The target was the arsenate reductase ArsC.

Target sequence: MPETDPVSTENTDHVEPPQPTVLFVCARNAGRSQMADAFLSELAGDRVRVHSAGPQPGERINPLVVQAMAEVGIDLSGRTPTQLTDAAVGESDVVVTTSGADACTTLPGQDHEDWPVEDVAGKTLAEVRAIRDDIRVRVELLAARLAPTSGPGER

Starting binder sequence: GRTARDIIEEFKEYYEEYGLEYLSEEQAREILEIFLNIYAGEAVENEEERDELYEEALEFIREQLARR

This is the structural model for those sequences.
Amino acid sequence: MPETDPVSTENTDHVEPPQPTVLFVCARNAGRSQMADAFLSELAGDRVRVHSAGPQPGERINPLVVQAMAEVGIDLSGRTPTQLTDAAVGESDVVVTTSGADACTTLPGQDHEDWPVEDVAGKTLAEVRAIRDDIRVRVELLAARLAPTSGPGER
Amino acid sequence: GRTARDIIEEFKEYYEEYGLEYLSEEQAREILEIFLNIYAGEAVENEEERDELYEEALEFIREQLARR
């Protein structure tokens, strides 16, 4: 009884390979993780599932972050901070934290990165722009590793 | 929807949450302008209402700085 006959042919025709899933985390999901989410979504959203969350979500995205991202053509005004959940962590292939106080436990088979990126709290717009640009470079490098097609940073 | 009172309350919460009392008045005013441009929306549809909202928020900023 051939085990390969109907299953291998039909499954190949209907099943797309799973996309890697990336979760960005910062304390309030109102600054750093929102910028990272937006940059990766813009760069590779057709090839990577991107989410962001925080253990203590804020009421809104930091207005300096909204302004700084708008300056590079990305509109965050429709986004709302999201509560970090165990389900979101468990569904992710890569979890990126932006503070040394991790809110997430690393799971088997999951990549975990911690990006030493300054909090936007108490910063001026000029300082937030510098944080934005640092995150953009980190996202470009991550995208090149996870979803290589054209070179990172061409967008 | 949101009212001008809602916007002032939101700004006060943001001001405290992000530690803006440690900035100068000039820096906090710049941030107030950005906050209003992004989040005041339909609650502030003309310059008179915006000026009134700005002045109320600025009074709050000055009260916070006076406590330092």
């Amino acid at each position: 009884m051939p085990e390969t006959d109907p299953v291998s042919t039909e499954n190949t025709d209907h099943v797309e390979p799973p996309q890697p899933t990336v979760l960005f985390v910062c304390a309030r999901n109102a600054g750093r993780s929102q910028m990272a989410d937006a940059f990766l979504s813009e760069l590779a959203g057709d090839r990577v599932r991107v989410h962001s969350a925080g253990p203590q979500p804020g009421e809104r995205i930091n207005p300096l972050v909204v302004q700084a991202m708008a300056e590079v053509g990305i509109d965050l005004s429709g986004r709302t901070p999201t509560q970090l959940t165990d389900a979101a962590v468990g569904e992710s292939d890569v979890v990126v934290t932006t503070s040394g106080a991790d809110a997430c436990t690393t799971l088997p088979g999951q990549d975990h990165e911690d990006w030493p990126v300054e909090d936007v709290a108490g910063k001026t717009l000029a300082e937030v722009r510098a944080i934005r640009d640092d995150i953009r470079v980190r996202v470009e490098l991550l995208a090149a590793r996870l979803a290589p097609t054209s070179g990172p940073g061409e967008r | 929807g949101r009212t001008a009172r809602d916007i002032i309350e939101e700004f006060k919460e943001y001001y405290e949450e992000y530690g803006l009392e440690y900035l100068s008045e000039e820096q906090a005013r710049e941030i107030l302008e950005i906050f209003l441009n992004i989040y005041a929306g339909e609650a502030v549809e003309n310059e008179e209402e915006r000026d009134e909202l700005y002045e109320e928020a600025l009074e709050f900023i000055r009260e916070q700085l006076a406590r330092r």

Every structure and effect described here was predicted computationally, without experimental confirmation.

The first design placed tryptophan, glutamine and threonine in place of the binder's Tyr14, Glu17 and Gln27, respectively, and showed far poorer predicted binding. Tyr14 had hydrogen-bonded to target Asn62 and rested against Pro63, Glu17 had formed a salt bridge with target Arg28, and Gln27 had grazed target Thr124. Losing the hydroxyl or the charge may have mattered, but no reliable pose emerged and the mutations could not be separated.

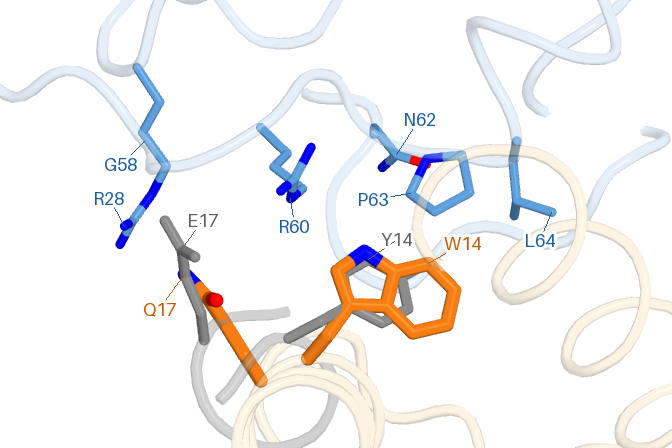
Tryptophan in place of Tyr14 and glutamine in place of Glu17 near target Arg28, Asn62 and Pro63, with old side chains gray, new ones orange and target residues blue. Only one of the repeated predictions is pictured each time, with dashes for its possible hydrogen bonds; only those that persist from model to model count as bonds in the text.

With alanine in place of Ile38, the binder was predicted to hold the target more loosely than the parent sequence, the best design so far. Ile38, on the second helix, had packed against target Pro63, Val66 and Gln67. The new pose was uncertain, but a methyl group was probably too small to cover this patch.

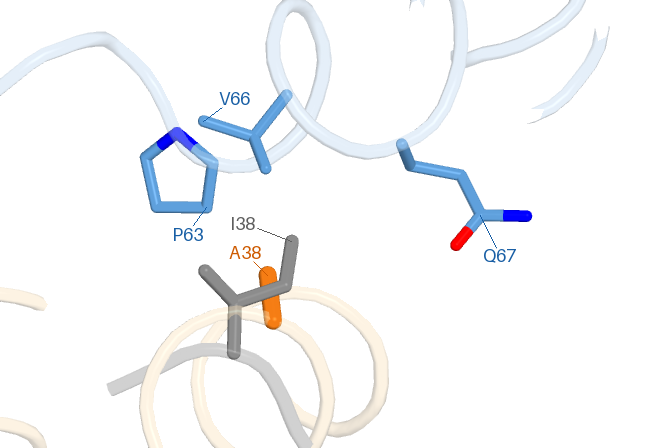
Alanine in place of Ile38, beside target Pro63, Val66 and Gln67.

For tyrosine in place of Ile38, modelled binding also worsened. Although no dependable pose emerged, the aromatic ring may have been too bulky for the space beside target Pro63 and Val66.

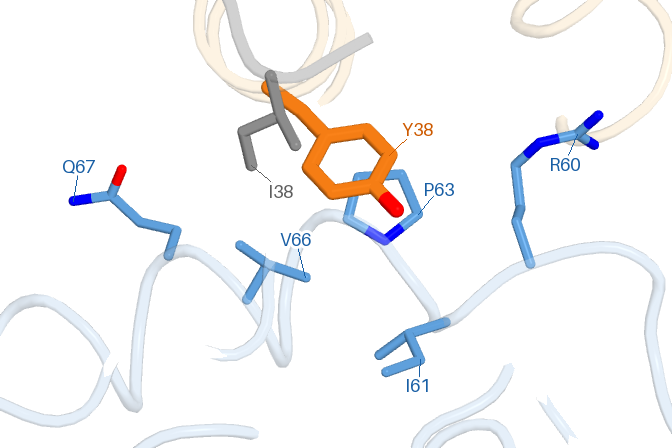
Tyrosine in place of Ile38, near target Pro63, Val66 and Gln67.

A design with arginine in place of Glu10, glycine in place of Tyr18 and phenylalanine in place of Tyr39 showed much poorer predicted binding. In the parent sequence, Glu10 paired with target Arg60, while Tyr18 touched target Asn62 and Ala121 and made a backbone hydrogen bond with Gly122. Tyr39 lay against target Arg60 and Pro63 and hydrogen-bonded to the target's Ile61 backbone. Reversed charge, lost packing or the missing hydroxyl could each have contributed, and the variant's pose was unresolved.

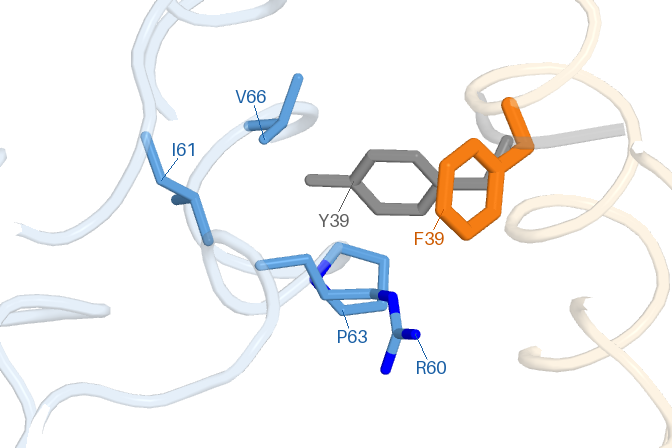
Phenylalanine in place of Tyr39, overlaid on the parent pose near target Arg60, Ile61 and Pro63.

With valine in place of Ile38, the binder was predicted to hold on far more tightly, and this design became the parent sequence. Valine still packed against target Pro63 and Val66 but no longer reached Gln67. Elsewhere, Tyr14 lost contact with target Pro63 and replaced Tyr18 in hydrogen-bonding to the target's Gly122 backbone, while binder Arg2 approached the like-charged target Arg60. Given the alanine and tyrosine results, a compact branched side chain seemed to fill the site without crowding it.

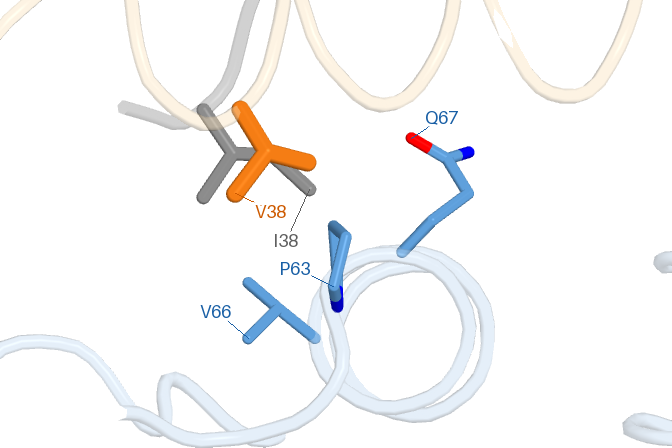
Valine in place of Ile38, beside target Pro63, Val66 and Gln67.

For threonine in place of Ile31, computed binding worsened sharply. Isoleucine had packed against target Leu64, which threonine only brushed. The pose shifted and Tyr14 lost its hydrogen bond to target Asn62, suggesting that the nonpolar contact helped position the binder.

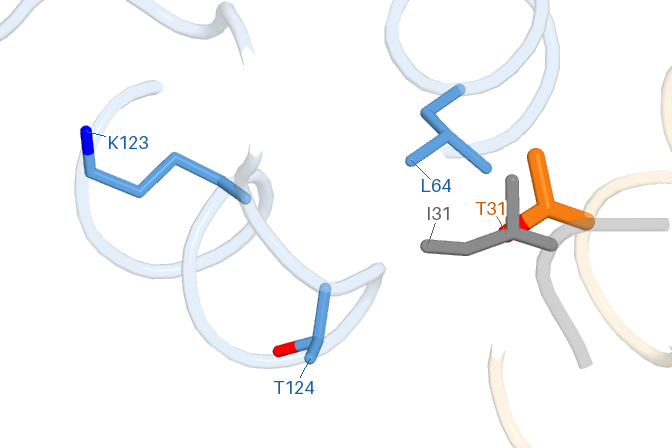
Threonine in place of Ile31, near target Leu64, Lys123 and Thr124.

The design with glycine in place of Ala40 showed better predicted binding and became the parent sequence. Neither residue touched the target consistently, and the only change was a lost contact between Gln27 and target Thr124, so the contacts did not explain the gain.

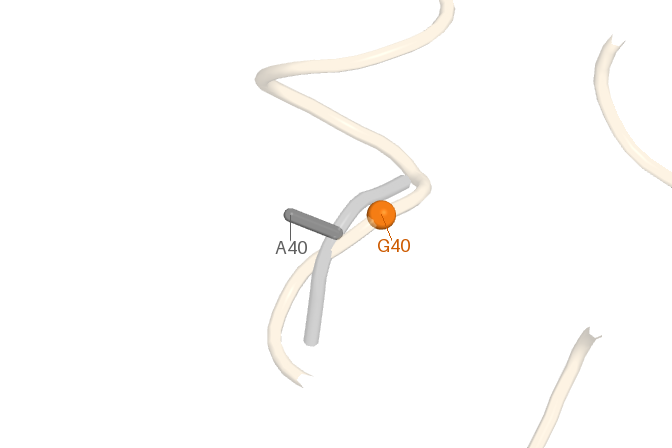
Glycine in place of Ala40, with no target residue close enough to be drawn.

With tyrosine in place of Phe35, the binder was expected to hold on far more loosely. Both rings packed against target Pro63, but the hydrogen bond to target Gly122 passed from Tyr14 back to Tyr18, and Glu17 gained a salt bridge with target Arg28. These rearrangements offered no clear reason for so large a loss.

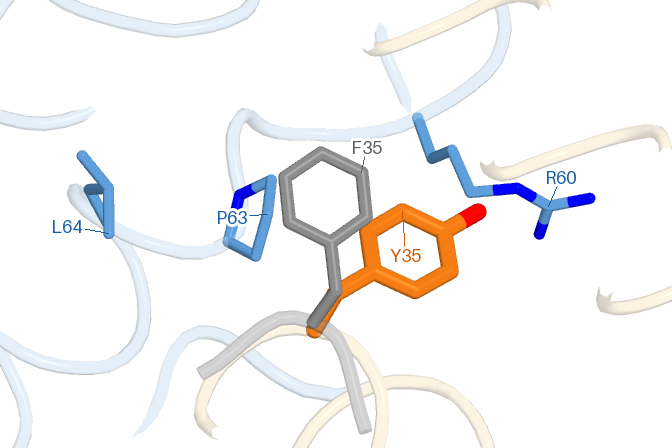
Tyrosine in place of Phe35, near target Arg60, Pro63 and Leu64.

For valine in place of Ile8, predicted binding stayed about where it was, and the parent sequence was retained. Neither side chain at this first-helix position made steady contact with the target, although Gln27 regained its contact with target Thr124.

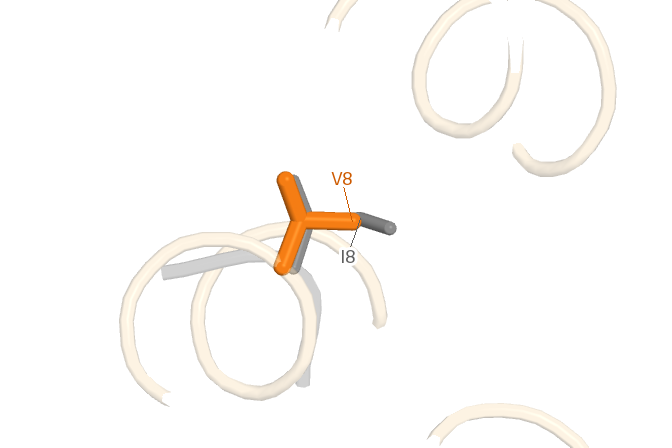
Valine in place of Ile8, with no target residue near enough to appear.

The design with arginine in place of Glu10 alone showed far poorer modelled binding. Glu10 had formed a salt bridge with target Arg60, and the variant could not be placed reliably. Exchanging attraction for repulsion probably explained the loss, and may have contributed when this mutation appeared earlier in combination.

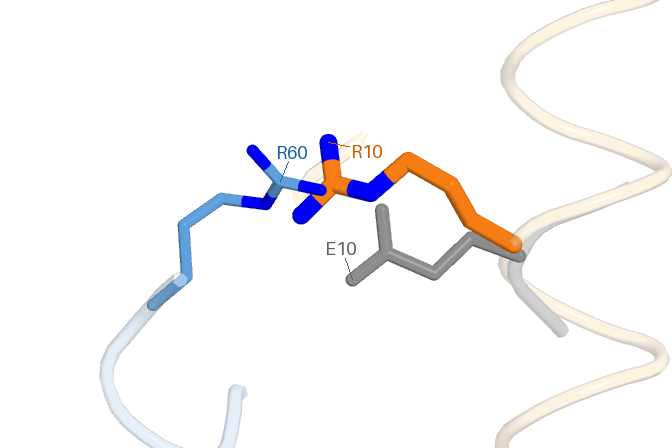
Arginine in place of Glu10, overlaid on the parent pose beside target Arg60.

With threonine in place of Ile31, now on the Gly40 parent sequence, the predicted hold was again much looser. This time threonine remained against target Leu64, yet the pose still shifted. A smaller, polar side chain appeared to be a poor partner for leucine even when the two touched.

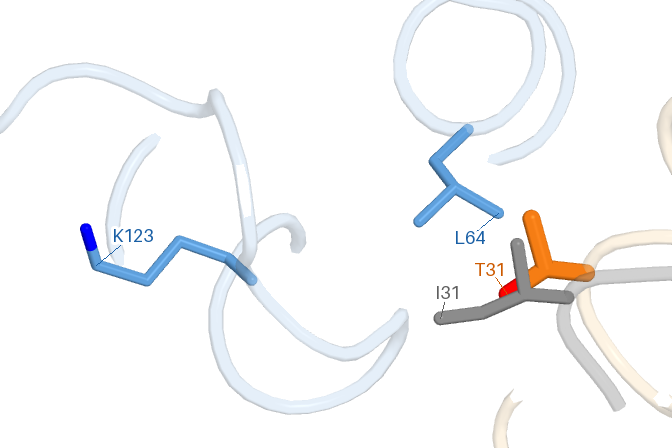
Threonine in place of Ile31, near target Leu64 and Lys123.

For asparagine in place of Glu10, valine in place of Leu23 and arginine in place of Ile34, computed binding fell steeply. Glu10 had paired with target Arg60, the loop residue Leu23 had touched target Thr124, and Ile34 had nestled among target Pro63, Leu64, Gln67 and Leu125. No trustworthy pose was obtained. Removing the salt bridge and putting a charge into a largely nonpolar patch were both plausible causes.

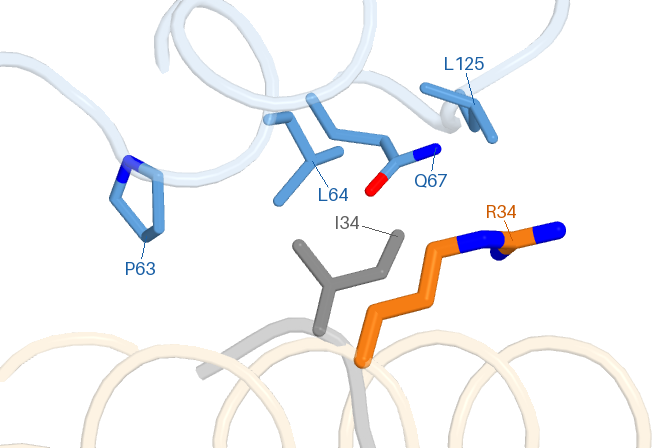
Arginine in place of Ile34, overlaid on the parent pose among target Pro63, Leu64, Gln67 and Leu125.

A design with arginine in place of Tyr22, glutamine in place of Glu30 and methionine in place of Phe35 showed much poorer predicted binding. Tyr22, in a binder loop, had hydrogen-bonded to the backbone of target Gly122, which arginine only grazed. Gln30 and Met35 preserved the contacts with target Leu125 and Pro63, respectively. The lost hydrogen bond was the most visible change, but its effect was not isolated.

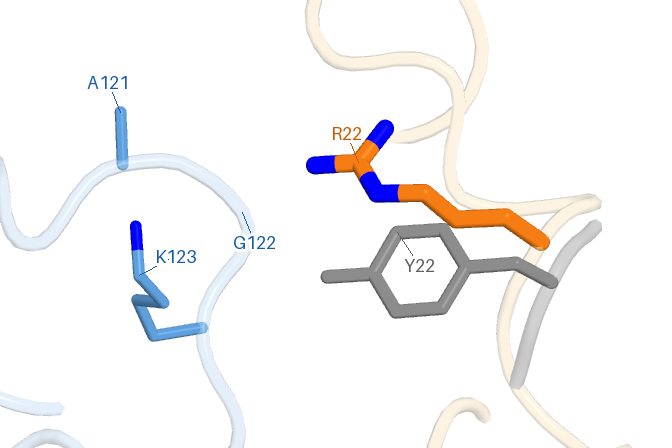
Arginine in place of Tyr22, near target Ala121, Gly122 and Lys123.

With leucine in place of the binder's own Ile61, the predicted hold was far looser and the pose became uncertain. This third-helix residue had made no steady contact with the target, so the interface offered no explanation, although altered packing within the binder was possible.

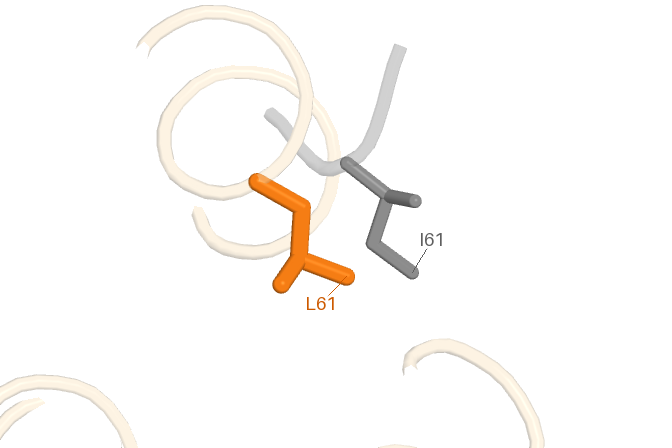
Leucine in place of binder Ile61, with no target residue within drawing range.

For valine in place of Ile8, lysine in place of Gly19 and tyrosine in place of Phe35, modelled binding improved, and all three mutations entered the parent sequence. Val8 stayed clear of the target, Lys19 brushed target Gly122 from a binder loop, and Tyr35 remained on target Pro63. Tyr14 lost its hydrogen bond to target Gly122 but gained packing against Asn62 and Pro63, and Glu17 settled against target Arg28. Individually, Val8 had been neutral and Tyr35 strongly unfavorable. Lys19 was never tested alone, so the gain could be assigned only to the combination.

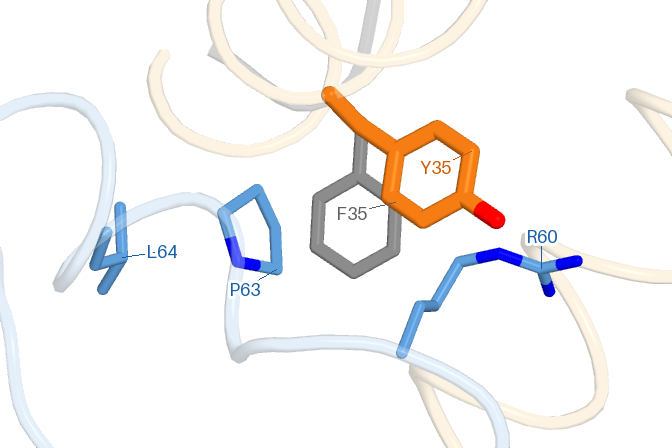
Tyrosine in place of Phe35, beside target Arg60, Pro63 and Leu64.

The design with asparagine in place of Tyr18 showed essentially unchanged predicted binding and was not carried forward. Asparagine kept the contact with target Ala121 and the backbone hydrogen bond with Gly122, and it hydrogen-bonded to target Asn62 where the ring had packed. The ring thus seemed dispensable when a polar side chain could engage the same neighbors.

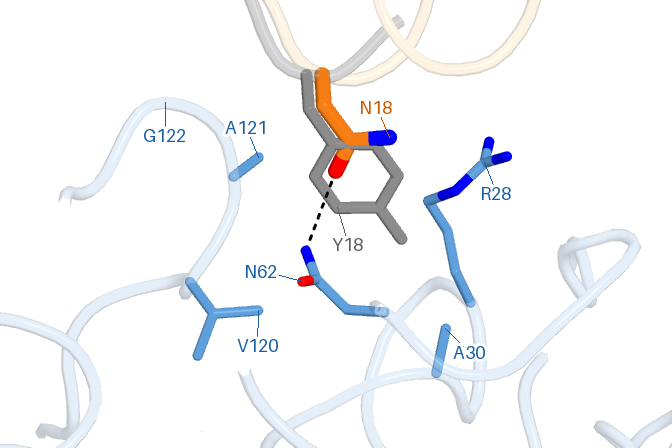
Asparagine in place of Tyr18, near target Asn62, Ala121 and Gly122.

With glutamate in place of Asp6, phenylalanine in place of Tyr35 and leucine in place of Val38, the binder was predicted to hold on much more loosely. Position 6 remained off the interface, Phe35 touched target Arg60 as well as Pro63, and Leu38 still met target Pro63 and Val66. Ile34, however, lost contact with target Leu64. The longer leucine may have displaced the helix slightly, although the other mutations could not be excluded.

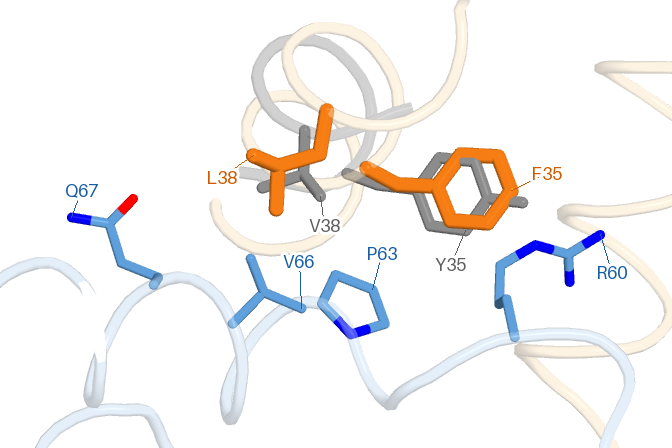
Leucine in place of Val38 and phenylalanine in place of Tyr35, near target Arg60, Pro63 and Val66.

For glutamine in place of Tyr14, computed binding worsened greatly. Tyrosine had hydrogen-bonded to target Asn62 and packed against it and Pro63, whereas glutamine only skimmed target Glu59. The pose shifted, Glu17 lost its salt bridge with target Arg28, and Tyr18 left target Asn62 and Ala121. Tyr14 therefore appeared to anchor the first helix.

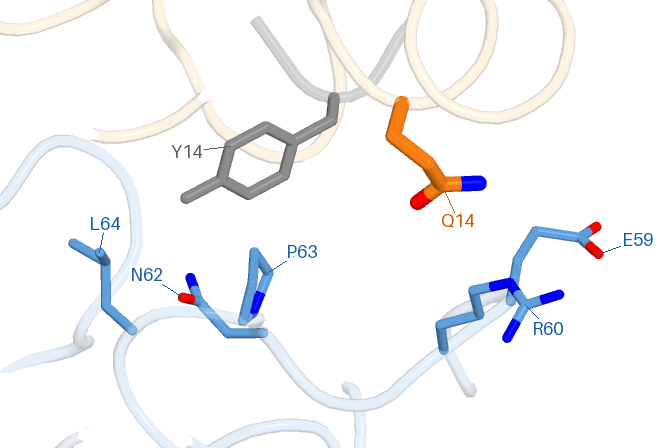
Glutamine in place of Tyr14, near target Glu59, Asn62 and Pro63.

The best design overall carried Val8, Lys19, Tyr35, Val38 and Gly40. Its interface was modelled with confidence, and its predicted binding was far better than that of the starting binder.

Final binder sequence: GRTARDIVEEFKEYYEEYKLEYLSEEQAREILEIYLNVYGGEAVENEEERDELYEEALEFIREQLARR

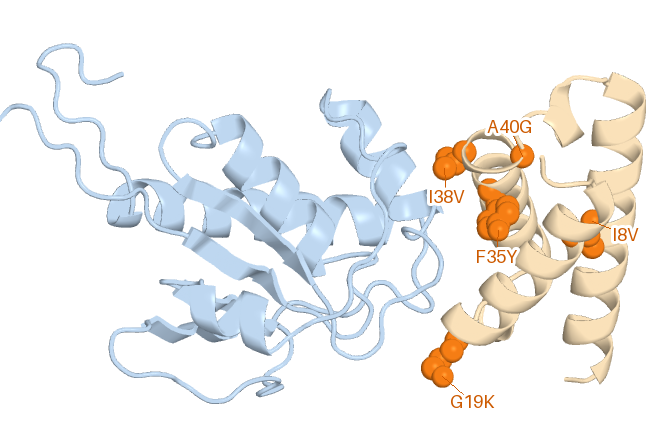
The final complex, with the target pale blue, the binder pale orange and side chains differing from the start shown as orange spheres.

Overall, the predictions favored nonpolar coverage of target Pro63, Leu64 and Val66 by the binder's second helix, with compact valine at position 38 and isoleucine at 31. Ile34 and Tyr39 also lined this surface, although neither was tested alone. An aromatic ring at 35 accompanied every improvement, but the value of its hydroxyl depended on the surrounding sequence. On the first helix, the predictions favored an acidic residue at 10 opposite target Arg60 and tyrosine at 14 against target Asn62. Glu17 paired with target Arg28, and position 18 accepted tyrosine or asparagine. They disfavored positive charge at 10, glutamine at 14, threonine at 31, and very small or bulky side chains at 38. Binder positions 40 and 61 showed that mutations without steady target contacts could still move predicted binding in either direction.